The target was deoxyuridine 5'-triphosphate nucleotidohydrolase from Methanocaldococcus jannaschii.

Target sequence: IIGANTSKNFFDNLEEEQIQQCGIDLRVWKIFKIEGEGVIDFSNEKRKLPNYIEIFNSEKDEHIKLDRGVYIVKVADYIKIPENVAGFAYPRSSLLRMGATLYSAVHDPGYEGRPEYLMQVFNPITIYKYARIAQIVFVECRDVKGVYEGIYKGR

Starting nanobody, numbered sequentially along the chain: QVQLVESGGGMVQPGGSLRLSCAASGFTFSNSYMHWVRRAPGKGPEWVSTINLDGSSTYYADSVKGRFTISRDNAKNTLYLQMNSLKPEDTALYYCAKRVPKTEYNYENKFYWGQGTQVTVSS

The predicted pose of the binder on its target:
């Protein structure tokens, strides 16, 4: 694991409380309900995301009470992952002890953006704007596949 | 905004040498693999060389191995290509390139390219 003294440099404008020993705490920005159905296939030719309905925005709302259900959470933190590093996000232990969890995919080398995670709520929870809900840790990747794959395409 | 500006091209005789430079800005240079690509007259692009983030690993097309050396200076945000033992076949427009960052909604393998610098090897 790449320690937080290094991985803090993958972010802009962290608050001191976000910098842990081995990881970086991530702040909630937006929360959505899922509406409709998605389609997933092998080639991504048929891939279709369902609709997201925004139910919370840290720029407009102070807090939200979430009942049991599933939600999409978008974090406020902008992450710039080096092309030899992967990221893995986990729920904060406090969130788990309140009866909710987060699920992330692997954050690929060279990812830049504000990640979105699935949140599952088993017991009602109140979430305040910019709450620290997850911690991301980073690992070095050796022999990253396809670093120049597609260099010819589009030109 | 990402900018890649190549320089150092010119006309040389066969067996000669040139050193290309690429000035990079608008991104964290030390976070990216960097690449050289060339385009010969009337041909499509050909991958030439790749270097990892700290320069500890380098990769070359078979056509240039042993003659070309890729390097980088992360303090100066600059990529280099030392070209030795140049051949007429090396005549091309040379570009430095970097991968477009991946996002939640964009998985296409695209690259930023500079304007290129012309290398001409002839008697």
């Amino acid at each position: 694991i790449i320690g937080a003294n290094t991985s803090k440099n993958f972010f802009d404008n962290l608050e001191e409380e976000q910098i842990q020993q081995c990881g970086i705490d991530l702040r909630v920005w937006k929360i959505f309900k899922i509406e409709g159905e998605g389609v997933i296939d092998f080639s991504n030719e048929k891939r279709k995301l369902p609709n997201y309905i925004e139910i919370f925005n840290s720029e407009k709302d102070e807090h939200i009470k979430l009942d049991r259900g599933v939600y999409i959470v978008k974090v406020a933190d902008y992450i710039k992952i080096p092309e030899n590093v992967a990221g893995f996000a986990y729920p904060r232990s406090s969130l788990l002890r309140m009866g909710a969890t987060l699920y992330s995919a692997v954050h690929d080398p060279g990812y830049e953006g504000r990640p979105e995670y699935l949140m599952q709520v088993f017991n009602p929870i109140t979430i305040y704007k910019y709450a620290r809900i997850a911690q991301i840790v980073f690992v070095e990747c050796r022999d990253v596949k396809g670093v120049y794959e597609g260099i010819y395409k589009g030109r | 905004q990402v900018q890649l500006v190549e320089s150092g091209g010119g006309m040389v005789q066969p067996g000669g040498s040139l050193r290309l430079s690429c000035a990079a800005s608008g991104f964290t240079f030390s976070n990216s693999y960097m690449h050289w690509v060339r385009r010969a007259p009337g041909k499509g692009p050909e991958w030439v060389s790749t270097i990892n983030l700290d320069g500890s690993s380098t990769y070359y097309a078979d056509s240039v191995k042993g003659r070309f050396t890729i390097s980088r200076d992360n303090a100066k945000n600059t990529l280099y290509l030392q070209m030795n033992s140049l051949k007429p076949e090396d005549t091309a427009l040379y570009y430095c390139a970097k991968r477009v960052p991946k996002t939640e909604y964009n998985y296409e393998n695209k690259f930023y390219w500079g304007q290129g610098t012309q290398v001409t090897v002839s008697s």

All structures and binding effects described here were computed, not measured.

## Design 1: E104I

Grafting E104I onto the starting nanobody slightly improved its predicted grip on the target. In CDR3, Glu104 had rested against the target's Tyr111 and hydrogen-bonded to it. Isoleucine gave up the bond but kept the contact and also reached the target's Pro115 and Glu116, suggesting that this patch suited a nonpolar side chain. This design became the template for further replacements.

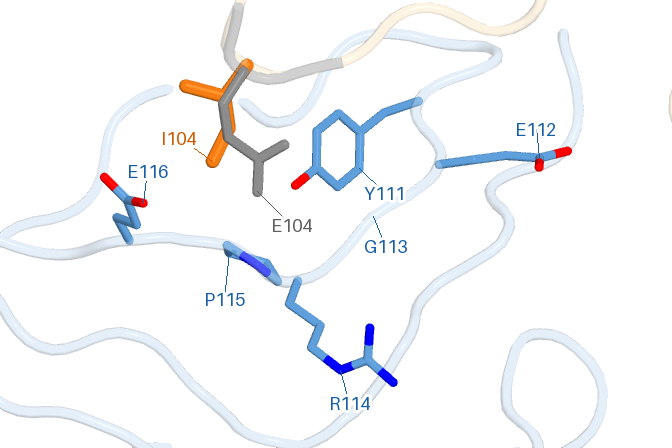
E104I near Tyr111, Pro115 and Glu116, with the old side chain gray, the new one orange and target residues blue. These views use one predicted model apiece and draw its polar contacts as dashes; the description keeps to bonds found in a majority of the models.

## Design 2: N31F

With N31F, the binder was predicted to bind more tightly. Asn31 in CDR1 had touched the target's Pro82 and shared a backbone hydrogen bond with Glu83. Phenylalanine preserved both interactions and extended to the target's Phe10 and Lys80, although the binder's Ile104 lost contact with Pro115. The ring probably helped by covering nonpolar surface that asparagine could not reach. N31F joined the template.

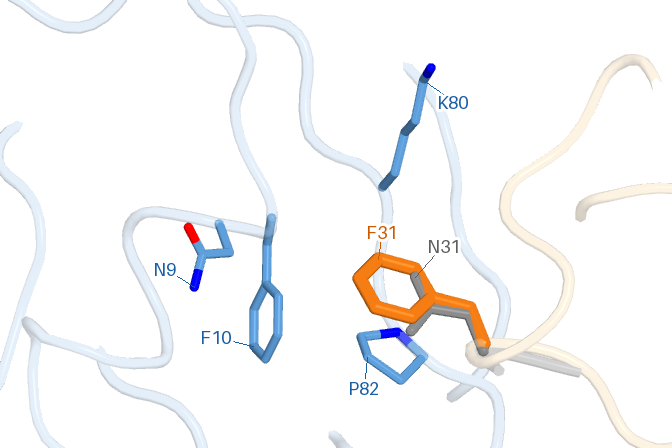
N31F beside the target's Phe10, Lys80 and Pro82.

## Design 3: K102R and I104W

In the K102R and I104W variant, the modelled interaction was about as strong as the template's. Arg102 in CDR3 retained lysine's positive charge and its backbone hydrogen bonds to the target's Gly110 and Glu112. Trp104 added the target's Ala105, His107 and Pro115 to isoleucine's contacts, but the wider footprint brought the pair no clear advantage. Neither replacement was kept.

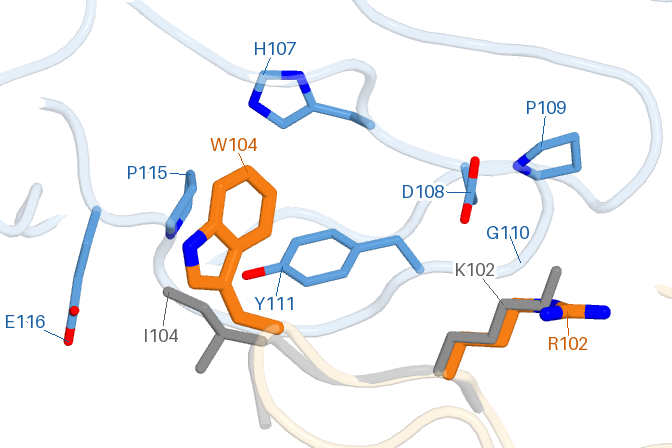
K102R and I104W with the target's His107, Gly110, Tyr111 and Pro115.

## Design 4: K102Y

For the K102Y variant, predicted binding was worse. Tyrosine maintained both backbone hydrogen bonds and also leaned on the target's Gly110, so the local contacts did not explain the decline. Removing a positive charge near the target's Asp108 may have mattered, as may the loss of a hydrogen bond between framework Trp113 and the target's Ile151. The template kept Lys102.

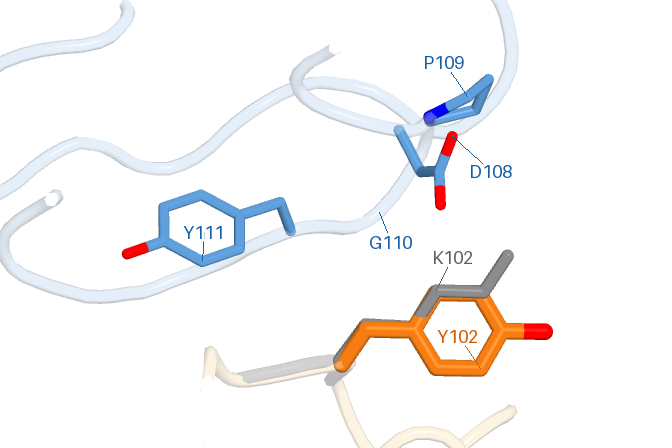
K102Y beside the target's Asp108, Pro109, Gly110 and Tyr111.

## Design 5: I104F

Introducing I104F into the template left its computed grip essentially unchanged. Phenylalanine touched the target's His107 and Pro115 as well as Tyr111 and Glu116. As with tryptophan, a larger side chain reached more of the target without an evident benefit, suggesting that isoleucine already supplied most of what this patch rewarded. Ile104 stayed.

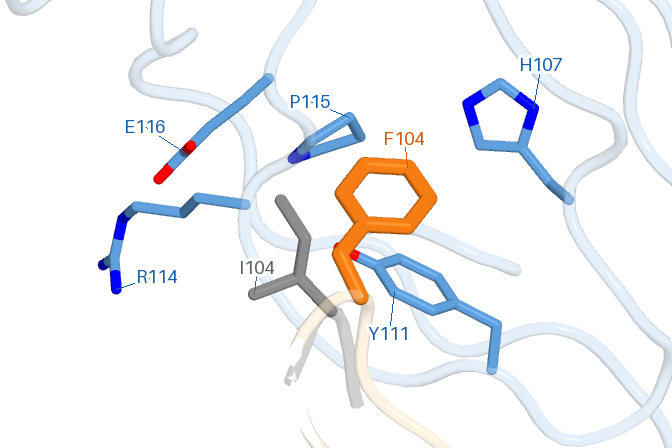
I104F among the target's His107, Tyr111, Pro115 and Glu116.

## Design 6: Y105H

With Y105H, the binder was expected to bind about as tightly as before. Tyr105 in CDR3 had hydrogen-bonded to the target's Glu116, whereas the shorter histidine only grazed Arg47 and Leu49. That bond therefore seemed dispensable, as can happen at surfaces where water offers a substitute partner. The template was unchanged.

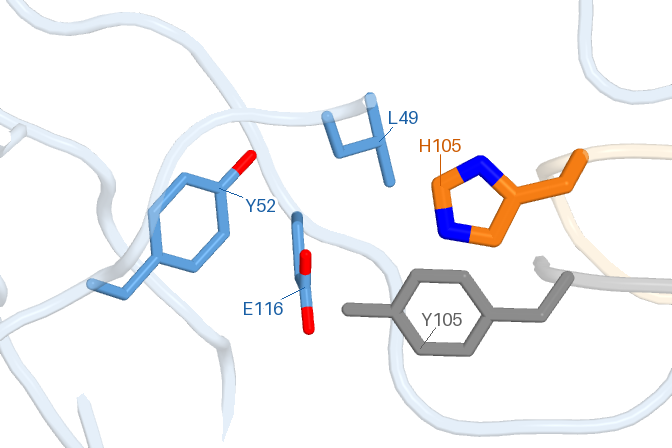
Y105H near the target's Leu49, Tyr52 and Glu116.

## Design 7: K102L

In the K102L variant, the predicted interaction was greatly weakened. The nanobody sat differently on the target, and position 102 lost its backbone hydrogen bonds to Gly110 and Glu112. Leucine lay instead against the target's Trp29, Ala76 and Arg114. A branched, uncharged side chain may have fitted the original site poorly, though the rearrangement made a single cause hard to identify. The replacement was dropped.

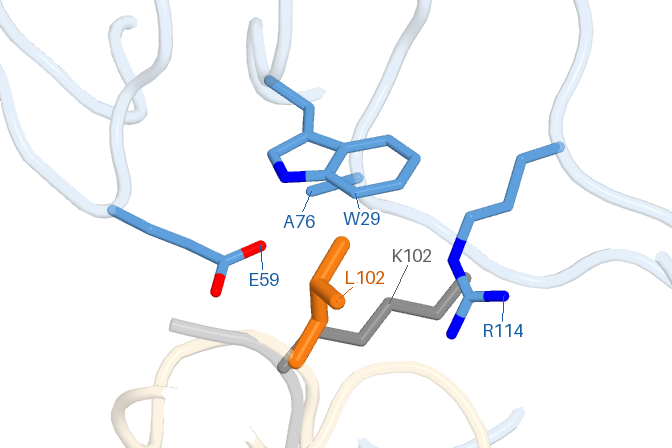
K102L near the target's Trp29, Ala76 and Arg114, with the old binder laid onto the new pose.

## Design 8: S32N and Y105N

For the S32N and Y105N variant, computed binding was little different. Position 32 in CDR1 only brushed the target's Glu83, whether serine or asparagine. Asn105 lost tyrosine's hydrogen bond to the target's Glu116 and found no lasting partner, again suggesting that this bond contributed little. Neither replacement was carried forward.

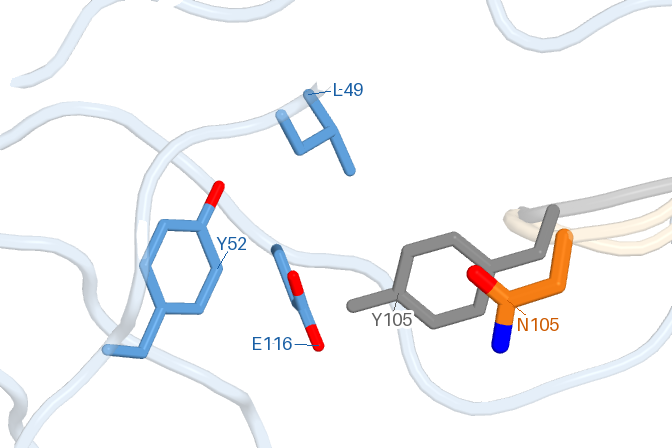
Y105N with the target's Leu49, Tyr52 and Glu116.

## Design 9: F31A

Grafting F31A onto the template sharply loosened its predicted grip. Alanine kept the contact with the target's Pro82 and the backbone bond to Glu83, but no longer reached Phe10 or Lys80. Framework contacts with the target's Tyr152 also disappeared. Together with N31F, this pointed to the value of the ring itself, since both smaller residues made the same backbone bond and fared worse. Phe31 was retained.

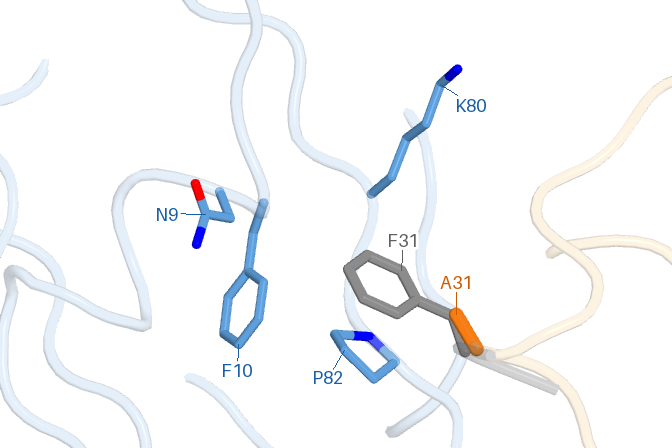
F31A beside the target's Phe10, Lys80 and Pro82.

## Design 10: K102P and I104P

With K102P and I104P, the binder was predicted to bind far less tightly. It adopted another orientation, with Pro102 against the target's Arg27 and Ala76 and bonded through its backbone to Tyr130, which Pro104 only skimmed. Proline lacks a backbone amide hydrogen and restricts loop shape, so two of them plausibly disrupted the pairing with the target's Gly110 and Glu112. Their effects could not be separated, and both were discarded.

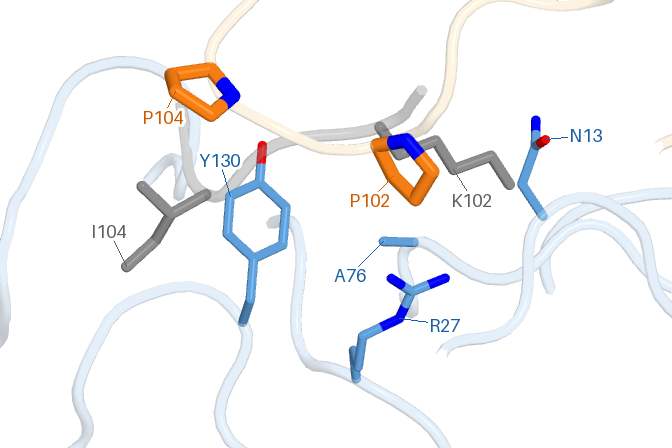
K102P and I104P near the target's Arg27, Ala76 and Tyr130, with the old binder laid onto the new pose.

## Design 11: K102P and Y107G

In the K102P and Y107G variant, the modelled interaction was weakened. Pro102 touched the target's Gly110 and Tyr111 but made neither of lysine's backbone hydrogen bonds. Further along CDR3, glycine removed the contact that Tyr107 had made with the target's Asp108. Either loss could have contributed, and the template stayed as it was.

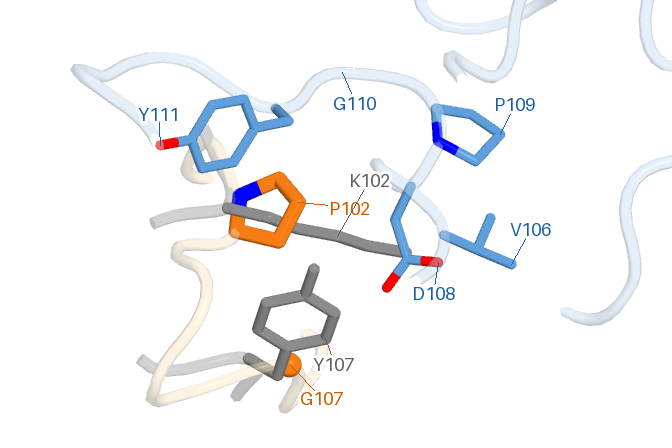
K102P and Y107G with the target's Asp108, Gly110 and Tyr111.

## Design 12: S57Y

For the S57Y variant, predicted binding was much worse. Ser57 in CDR2 had made no consistent contact with the target. Tyrosine met the target's Pro82 and Arg155, but in a rearranged complex, perhaps because the original orientation could not easily accommodate its bulk. The template kept Ser57.

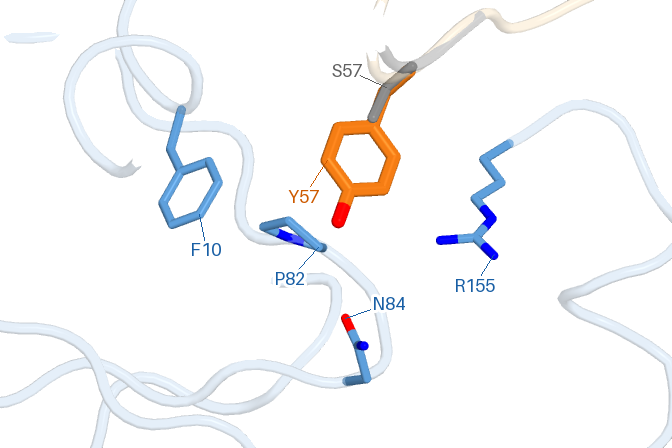
S57Y near the target's Pro82 and Arg155, with the old binder laid onto the new pose.

## Design 13: E108D

Adding E108D to the template left its computed grip about the same. This CDR3 replacement shortened the side chain while preserving its negative charge, and neither residue engaged the target persistently in this comparison. The binder's Tyr105 lost its bond to the target's Glu116, once more at no evident net cost. E108D was not adopted.

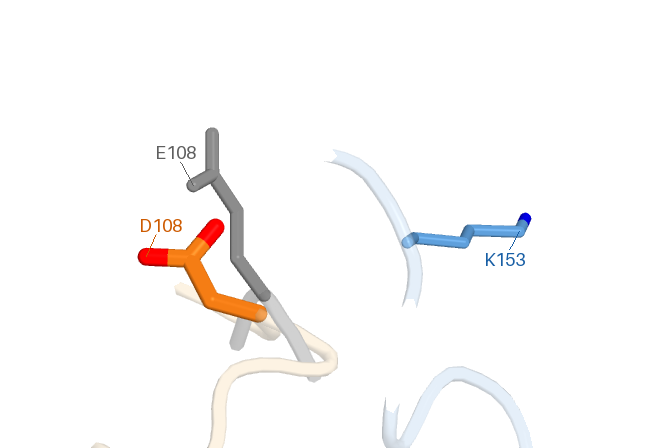
E108D with the target's Lys153.

## Design 14: N52G and T103G

With N52G and T103G, the binder was predicted to bind slightly more tightly. Position 52 in CDR2 had no regular target partner before or after, and position 103 in CDR3 remained in marginal contact with the target's Tyr111 and Glu112. The binder's Ile104 regained the target's Pro115, while its Thr50 lost the target's Tyr148. These contacts did not clearly explain the gain. Glycine may have let the loops settle more comfortably, but neither replacement was tested alone. Both entered the template.

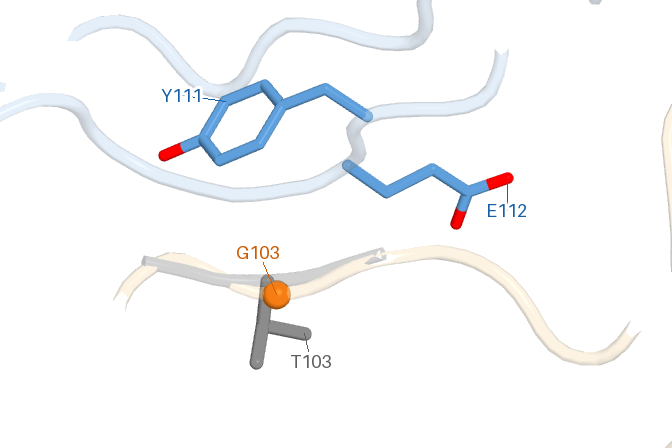
T103G beside the target's Tyr111 and Glu112.

## The resulting nanobody

Design 14 was the best overall, combining N31F, N52G, T103G and E104I. It was predicted to bind far better than the starting nanobody, and its interface was modelled with confidence.

Final sequence: QVQLVESGGGMVQPGGSLRLSCAASGFTFSFSYMHWVRRAPGKGPEWVSTIGLDGSSTYYADSVKGRFTISRDNAKNTLYLQMNSLKPEDTALYYCAKRVPKGIYNYENKFYWGQGTQVTVSS

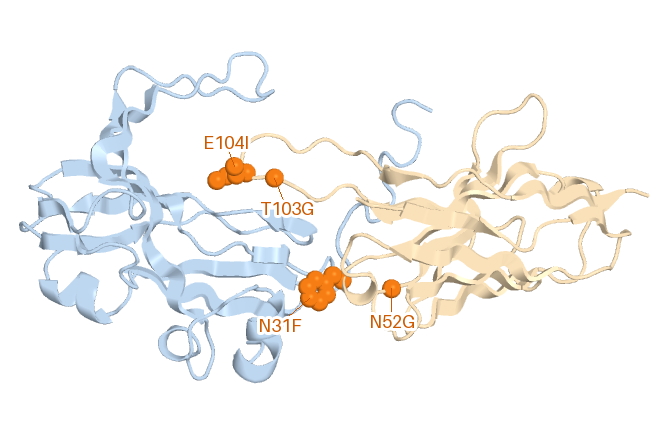
The final complex, with the target pale blue, the binder pale orange and side chains that differ from the start as orange spheres.

The predictions favored an aromatic ring at binder position 31, against the target's Phe10, Lys80 and Pro82. In CDR3, they favored a long, positively charged residue at 102, its backbone paired with the target's Gly110 and Glu112. A hydrophobic residue at 104 helped slightly, with no evident need for anything larger than isoleucine. Glycines at 52 and 103 were modestly favorable as a pair, and position 105 tolerated smaller polar residues.

The binder's His35, Val37, Pro45, Trp47, Phe111 and Trp113 formed a largely aromatic and nonpolar surface for the target segment from Tyr148 to Arg155, while its Tyr33 and Arg99 supplied further hydrogen bonds. None of these was varied, so their importance was inferred from contacts alone.

The predictions argued against shrinking Phe31, putting tyrosine at 57, or replacing Lys102 with leucine or tyrosine. Proline at 102 also looked unfavorable, although it was only tried alongside other replacements.